This target is a nascent polypeptide-associated complex protein, or one domain of it, from a family that meets new protein chains as they leave the ribosome.

Target sequence: MLPMNPKQMKKMMKQMGIEMEELDAEEVIIRTSDEELIFRNPNVSKISARGVETFQIVGEYEVVKRPPKISEDDIKLIMEQANVDEETARRALEEAGGDLAEALMKLQE

The site centers on a target strand running from about Glu53 to Tyr61. Beside it lies a greasy surface that includes Ile30, Leu37, Phe39 and Ile57, with Met9, Ile18 and Met20 nearby. Thr54, Gln56 and Glu60 add polar and charged spots.

The binder is a 65-residue minibinder.

Starting design: MTKLEFIIELNELLTGEKVESYGDAEEPSNPTVYVFEVDGKKIYIFIYPFKHKGKKKAVVNVVIE

A model of the two together, with the target as the first chain:
Amino acid sequence: MLPMNPKQMKKMMKQMGIEMEELDAEEVIIRTSDEELIFRNPNVSKISARGVETFQIVGEYEVVKRPPKISEDDIKLIMEQANVDEETARRALEEAGGDLAEALMKLQE
Amino acid sequence: MTKLEFIIELNELLTGEKVESYGDAEEPSNPTVYVFEVDGKKIYIFIYPFKHKGKKKAVVNVVIE
Repeated sequence: MLPMNPKQMKKMMKQMGIEMEELDAEEVIIRTSDEELIFRNPNVSKISARGVETFQIVGEYEVVKRPPKISEDDIKLIMEQANVDEETARRALEEAGGDLAEALMKLQE
Repeated sequence: MTKLEFIIELNELLTGEKVESYGDAEEPSNPTVYVFEVDGKKIYIFIYPFKHKGKKKAVVNVVIE
């Protein structure tokens, strides 16, 4: 698909009843349960038509894996095994990326 | 045409870049889709990954109803 002239694009959008605003975004993060998609300096447009708002992000992105979701059962296990309170157990598990063995080892240090 | 299909087609027109998705890159109906509900509003996120000059890129449409 060939790149469009910005003026031609705006004219067509106006004829279709579409409003567009460009945002100078430095970063966009899409965070899911498993990963983050990180866009640095992407092209971001806000597009409004017929009561629907859309944000369009176009750019290069990186994928960063997130730690597994921390379960309450894992927290309780660490509390019992390392004899620590819930806040301490949760923090250790978060620092260990959800790895029970690593979290327990850090607490024994 | 649904609101989502309309916006996807508009995105291809605005960016000039075709979306290449898994298996059928010529049909924008194959994006990765996330749906969220925030304060009674639905938010849809459509992610169309593609490669351009050896780099991973994506077109993402965030639709707020």

Its third strand, roughly residues 55 to 64, pairs with the target strand through backbone hydrogen bonds, while Ile47 on strand 2 rests on the target's Ile30 and Leu37. Helix 1 adds Phe6, Ile7, Asn11 and Leu14. Every structure and every outcome here comes from a prediction model; no assay has measured any of it.

The first trial is Pro49→Arg. Introduced into this binder, the edit is predicted to be an improvement for binding, and it becomes the running best. Residue 49 sits on strand 2, where proline only grazes the target's Tyr61; arginine lies firmly against it. The longer side chain probably accounts for the added contact. Elsewhere, Phe6 lets go of the target's Ile18 and Leu14 of its Met20.

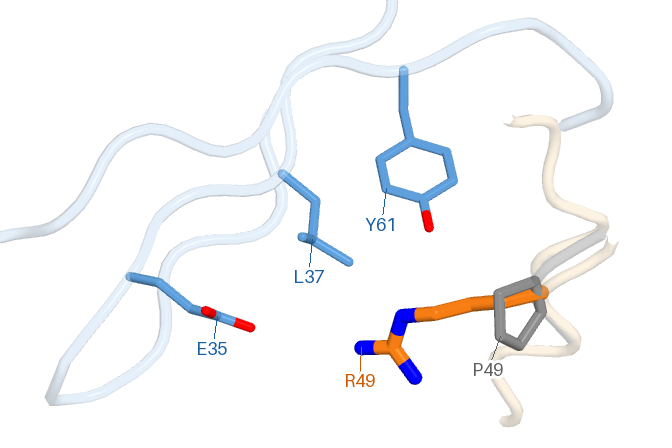
Pro49→Arg, with the old side chain in gray, the new one in orange and the target's Glu35, Leu37 and Tyr61 in blue. The close-ups each come from a single predicted structure, whose polar contacts are dashed; the text follows the consensus of the predictions, so the two can differ.

The next trial joins Leu10→Tyr + Thr15→Leu + Ile47→Tyr. Our model estimates that the set greatly diminishes binding, so the running best stands. Leu10 and Thr15, on helix 1, have only light contact with the target, Leu10 with Ile18 and Ile47, Thr15 with Gln56. The binder's own Ile47 is better buried, against Ile30 and Leu37. The modelled complex is too uncertain to show new contacts, but tyrosine's bulk and hydroxyl may suit that greasy spot poorly. The three effects can't be separated.

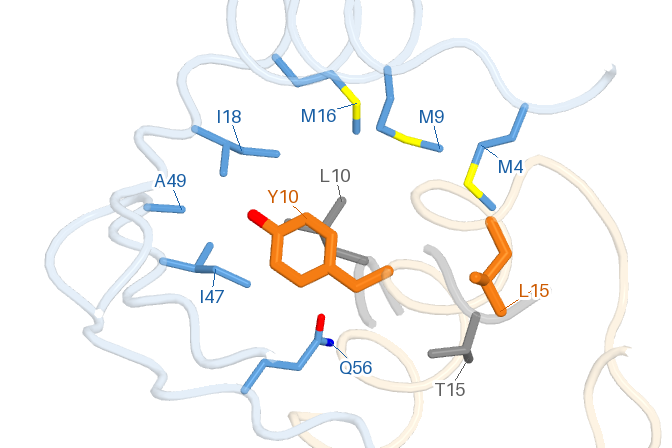
Leu10→Tyr and Thr15→Leu, laid onto the earlier design's pose, near the target's Met4, Met9, Met16, Ile18, Ile47, Ala49 and Gln56.

Then comes Phe6→Trp + Val62→Asp. The predicted effect of the pair on binding is strongly negative, and the running best is unchanged. On helix 1, Phe6 covers the target's Ala49 and Arg50; on strand 3, Val62 pairs backbone to backbone with Phe55. The model no longer places the binder with confidence. Aspartate brings a negative charge into a largely greasy strand, a likely burden, though the larger tryptophan could also contribute.

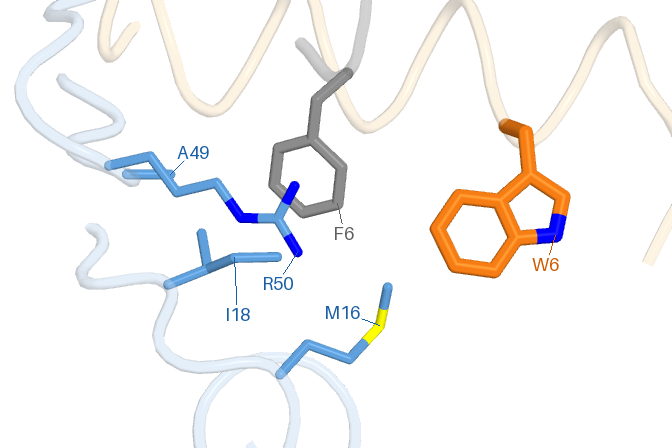
Phe6→Trp, laid onto the earlier design's pose, with the target's Met16, Ile18, Ala49 and Arg50.

The following trial makes one edit, Ile47→Trp. Record: substitution set Ile47→Trp; predicted standing against the running best: underperforms it by a wide margin. The running best is kept. Isoleucine on strand 2 fits against the target's Ile30 and Leu37, and with tryptophan there the model finds no reliable arrangement. With nothing else changed, the loss belongs to this edit, and the much larger side chain is the likely reason.

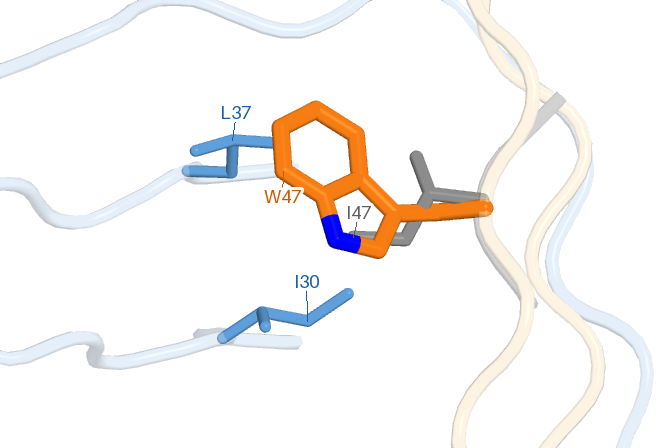
Ile47→Trp beside the target's Ile30 and Leu37.

Next is Phe6→Tyr + Ala58→Ser. Introduced into this binder, the pair is predicted to be a severe setback for binding, and the running best carries on. Phe6 touches Ala49 and Arg50 of the target. Ala58, on strand 3, nestles against Phe39 and Tyr61 while its backbone bonds to that of Gly59. Each edit adds a hydroxyl to a mostly nonpolar contact, which may cost something, but both changes are small and the contacts don't explain so large a drop.

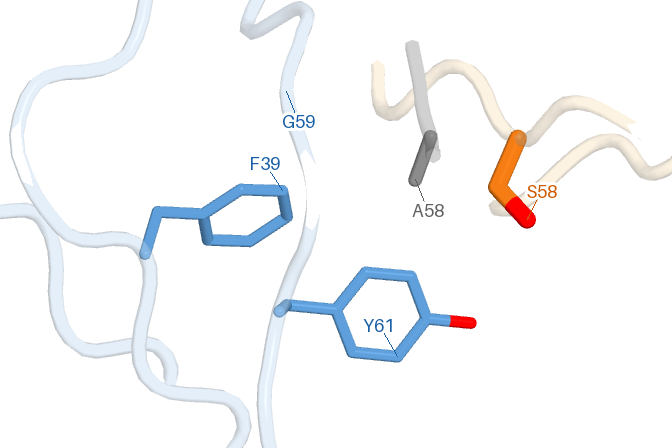
Ala58→Ser beside the target's Phe39, Gly59 and Tyr61.

The next trial pairs Lys56→Met + Ile64→Pro, both on strand 3. Our model estimates that they diminish binding by a large margin; the running best remains. Lys56 bonds through its backbone to the target's Tyr61 and also rests on that ring. Ile64 bonds through its backbone to Glu53 and covers Phe55. Proline is a poor fit for a paired strand, so it is the likelier culprit, although the trial doesn't isolate it.

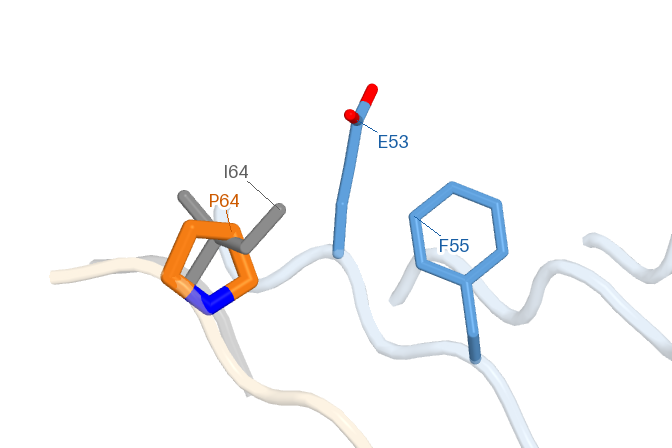
Ile64→Pro beside the target's Glu53 and Phe55.

Leu13→Ala + Thr15→Leu + Ile64→Arg follows. The predicted effect on binding is strongly negative, and the running best stays put. Leu13 has no lasting contact with the target and Thr15 only brushes Gln56, so the main contact at stake is Ile64's, with Glu53 and Phe55. Arginine swaps a greasy side chain for a charged one against Phe55, which may hurt, but the helix edits can't be cleared.

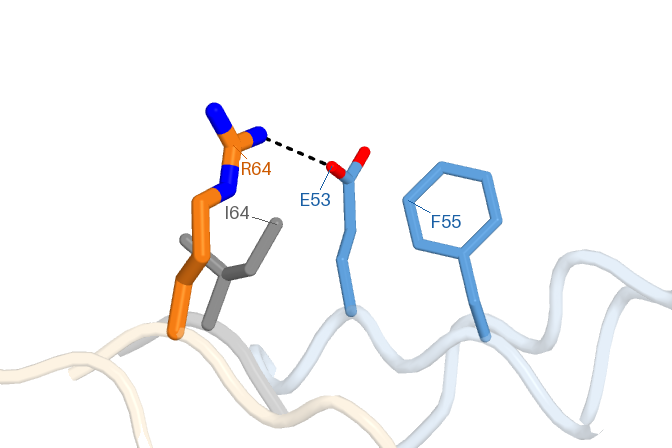
Ile64→Arg beside the target's Glu53 and Phe55.

The next trial combines Lys55→Gln + Val59→Glu. Record: substitution set Lys55→Gln + Val59→Glu; predicted standing against the running best: far underperforms it. The running best holds. Both residues are on strand 3, Lys55 against the target's Glu60 and Val59 against Gln56 and Val58. The set removes a positive charge facing a glutamate and puts a negative one beside a valine, and either change could plausibly weaken the fit.

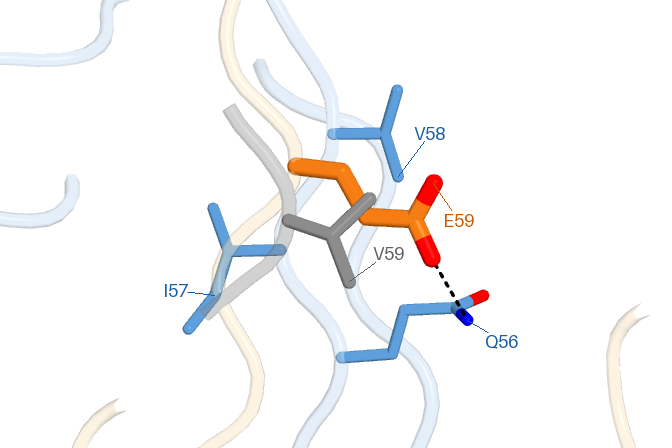
Val59→Glu beside the target's Gln56, Ile57 and Val58.

Now Phe6→Leu + Val60→Phe + Ile64→Tyr. Introduced into this binder, the set is predicted to be a major setback for binding, leaving the running best in place. Val60 sits mid-strand, touching Ile30, Phe39 and Ile57 of the target and sharing a backbone bond with Ile57. A phenylalanine may be too large for that spot. Phe6 and Ile64 lose their original side chains too, so the blame stays shared.

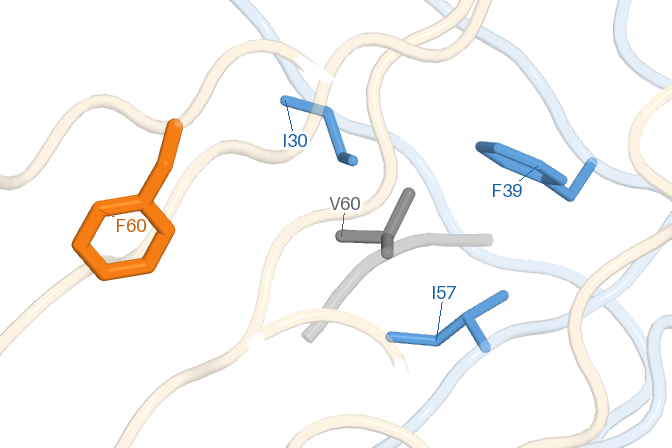
Val60→Phe, laid onto the earlier design's pose, with the target's Ile30, Phe39 and Ile57.

The next trial is Asn11→His + Lys55→Asn. Our model estimates that it diminishes binding, this time by a plain rather than a drastic margin, and the running best is retained. Residue 11, on helix 1, has no lasting target contact before or after. Asn55 still touches the target's Glu60 and even hydrogen-bonds to it, but it lacks lysine's positive charge, which may matter opposite a glutamate.

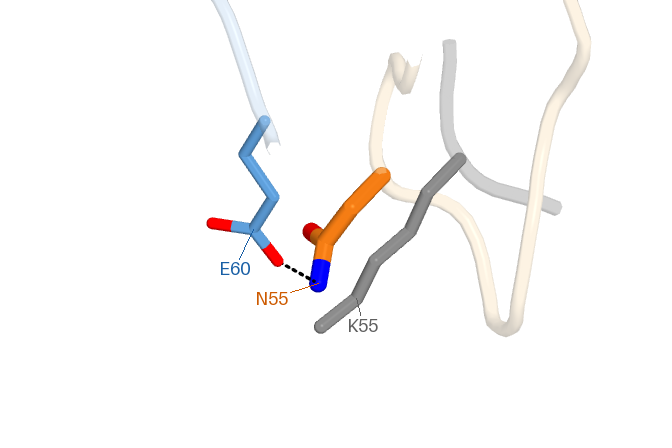
Lys55→Asn beside the target's Glu60.

Ile47→Glu + Ile64→Met comes next. The predicted effect on binding is strongly negative, and the running best is untouched. Ile47 faces the target's Ile30 and Leu37, while Ile64 covers Phe55 and pairs with Glu53. A charged glutamate among greasy side chains is the likelier problem; methionine is a milder change, but it isn't tested alone.

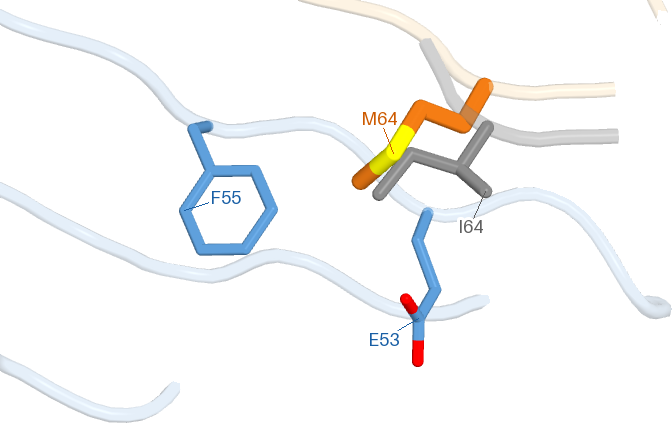
Ile64→Met beside the target's Glu53 and Phe55.

Then Arg49→Gln + Lys56→Ile + Val62→His. Record: substitution set Arg49→Gln + Lys56→Ile + Val62→His; predicted standing against the running best: underperforms it heavily. The running best persists. Arg49 and Lys56 both lie against the target's Tyr61, and Val62 pairs with Phe55 through its backbone. Two positive charges go and a polar ring replaces a valine. Any of these may contribute, and the uncertain model can't say which.

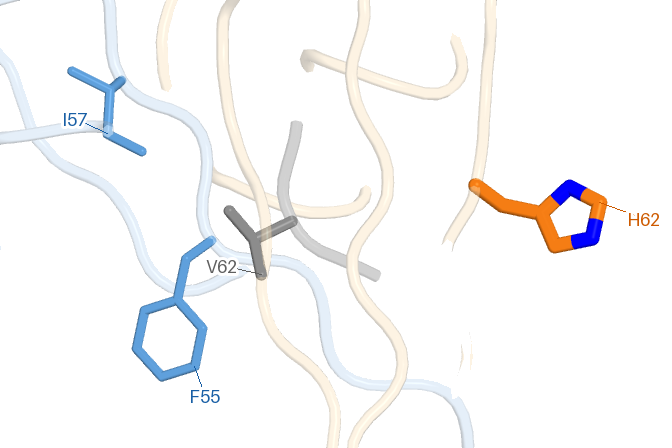
Val62→His, laid onto the earlier design's pose, with the target's Phe55 and Ile57.

A lone edit follows, Asn11→Thr. Introduced into this binder, it is predicted to be a setback for binding, of plain size, and the running best stays. Asn11 has no lasting contact with the target, and threonine just skims Gln56. Leu10 gains the target's Ile47 while Val63 loses Thr54. This small exchange doesn't really explain the result.

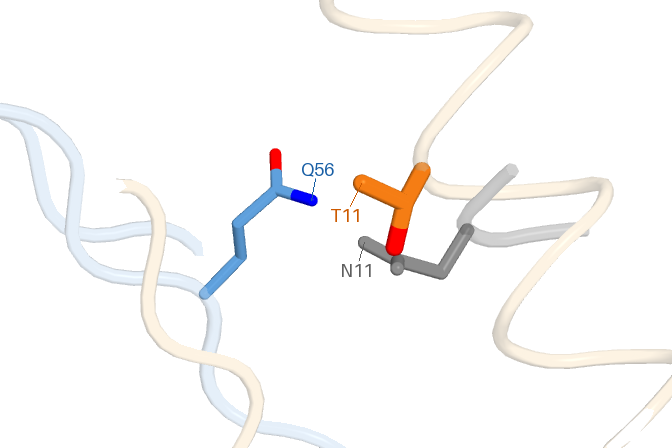
Asn11→Thr beside the target's Gln56.

The next trial is Lys18→Arg + Lys57→His. Our model estimates that the pair boosts binding, and it becomes the running best. Residue 18, on helix 1, has no lasting target contact with either side chain. On strand 3, His57 keeps lysine's contacts with Gly59 and Glu60. The one gain is Phe6 reaching the target's Val52, so the contacts offer little explanation and neither edit can claim the credit.

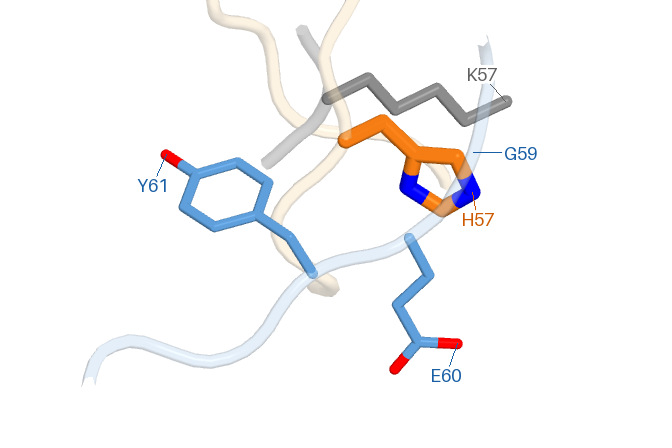
Lys57→His beside the target's Gly59, Glu60 and Tyr61.

Next, Val59→Ile alone. The predicted effect on binding is negative, by a plain margin, and the running best is not replaced. On strand 3, isoleucine keeps valine's contacts with the target's Gln56 and Val58. The losses are on the helix: Phe6 leaves Arg50 and Val52, and Leu14 leaves Ile47. The slightly larger side chain may shift the helix away.

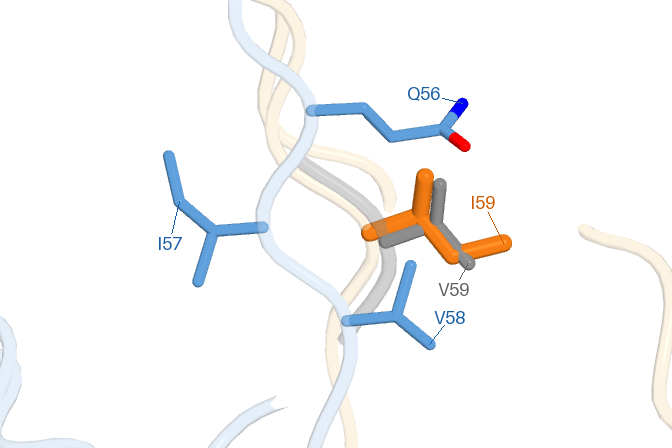
Val59→Ile beside the target's Gln56, Ile57 and Val58.

Gly16→Met + Glu17→Met + Tyr22→Phe comes next. Record: substitution set Gly16→Met + Glu17→Met + Tyr22→Phe; predicted standing against the running best: outperforms it. It becomes the running best. None of the three original residues on helix 1 holds the target. Met17 now covers Leu2 and Met9, and Phe22 covers Val58, while Met16 still touches nothing lastingly. Ile7 gains Ala49 and Val52, and Leu10 gains Ile18, though Phe6 gives up Ala49 and Val52 and Val63 gives up Thr54. Greasy side chains meeting greasy target residues probably help, but the share of each edit is unknown.

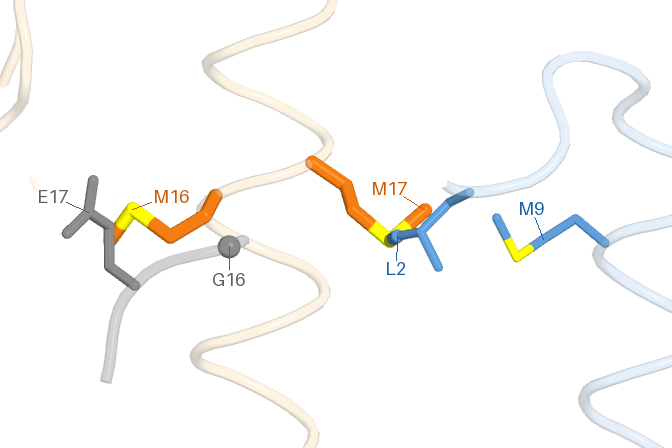
Glu17→Met and Gly16→Met, with the old binder laid onto the new pose, near the target's Leu2 and Met9.

That last design is the overall best, predicted to bind far better than the start, with a confident modelled interface.

Final design: MTKLEFIIELNELLTMMRVESFGDAEEPSNPTVYVFEVDGKKIYIFIYRFKHKGKKHAVVNVVIE

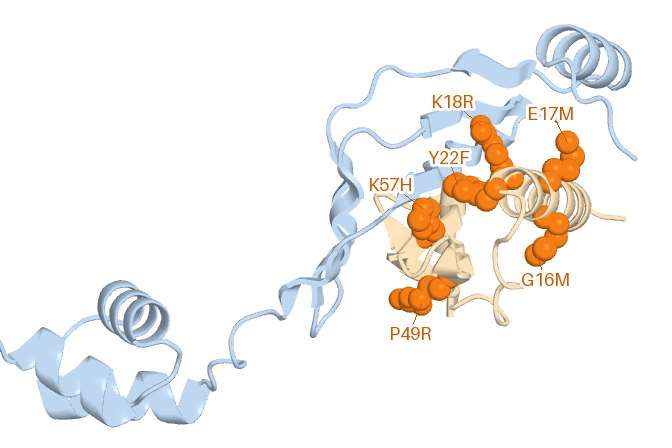
The whole final complex, with the target in pale blue, the binder in pale orange and the side chains that differ from the start as orange spheres.

What the predictions favor is, first, an intact strand 3 paired with the target's residues 53 to 61. Small or branched greasy side chains belong at Ala58, Val60, Val62 and Ile64; every set that changes one of them fares far worse, though none tests such a position alone. Val59 should stay valine, since isoleucine alone is worse. Ile47 should stay too: tryptophan fails alone, and tyrosine and glutamate fail in company.

At the edges, positive charge looks useful. Arg49 improves on proline by itself, and in the final model it reaches Glu35 and Tyr61. Lys55 faces Glu60, and both sets that replace it lose. On helix 1, Phe6 and Asn11 are best left alone, with the case for Phe6 resting only on combined edits. Farther along, greasy side chains at 17 and 22 suit Leu2, Met9 and Val58, again judged only as a set. The things to avoid are bulk or charge at Ile47, and proline, charge or polar groups along the pairing strand's greasy positions.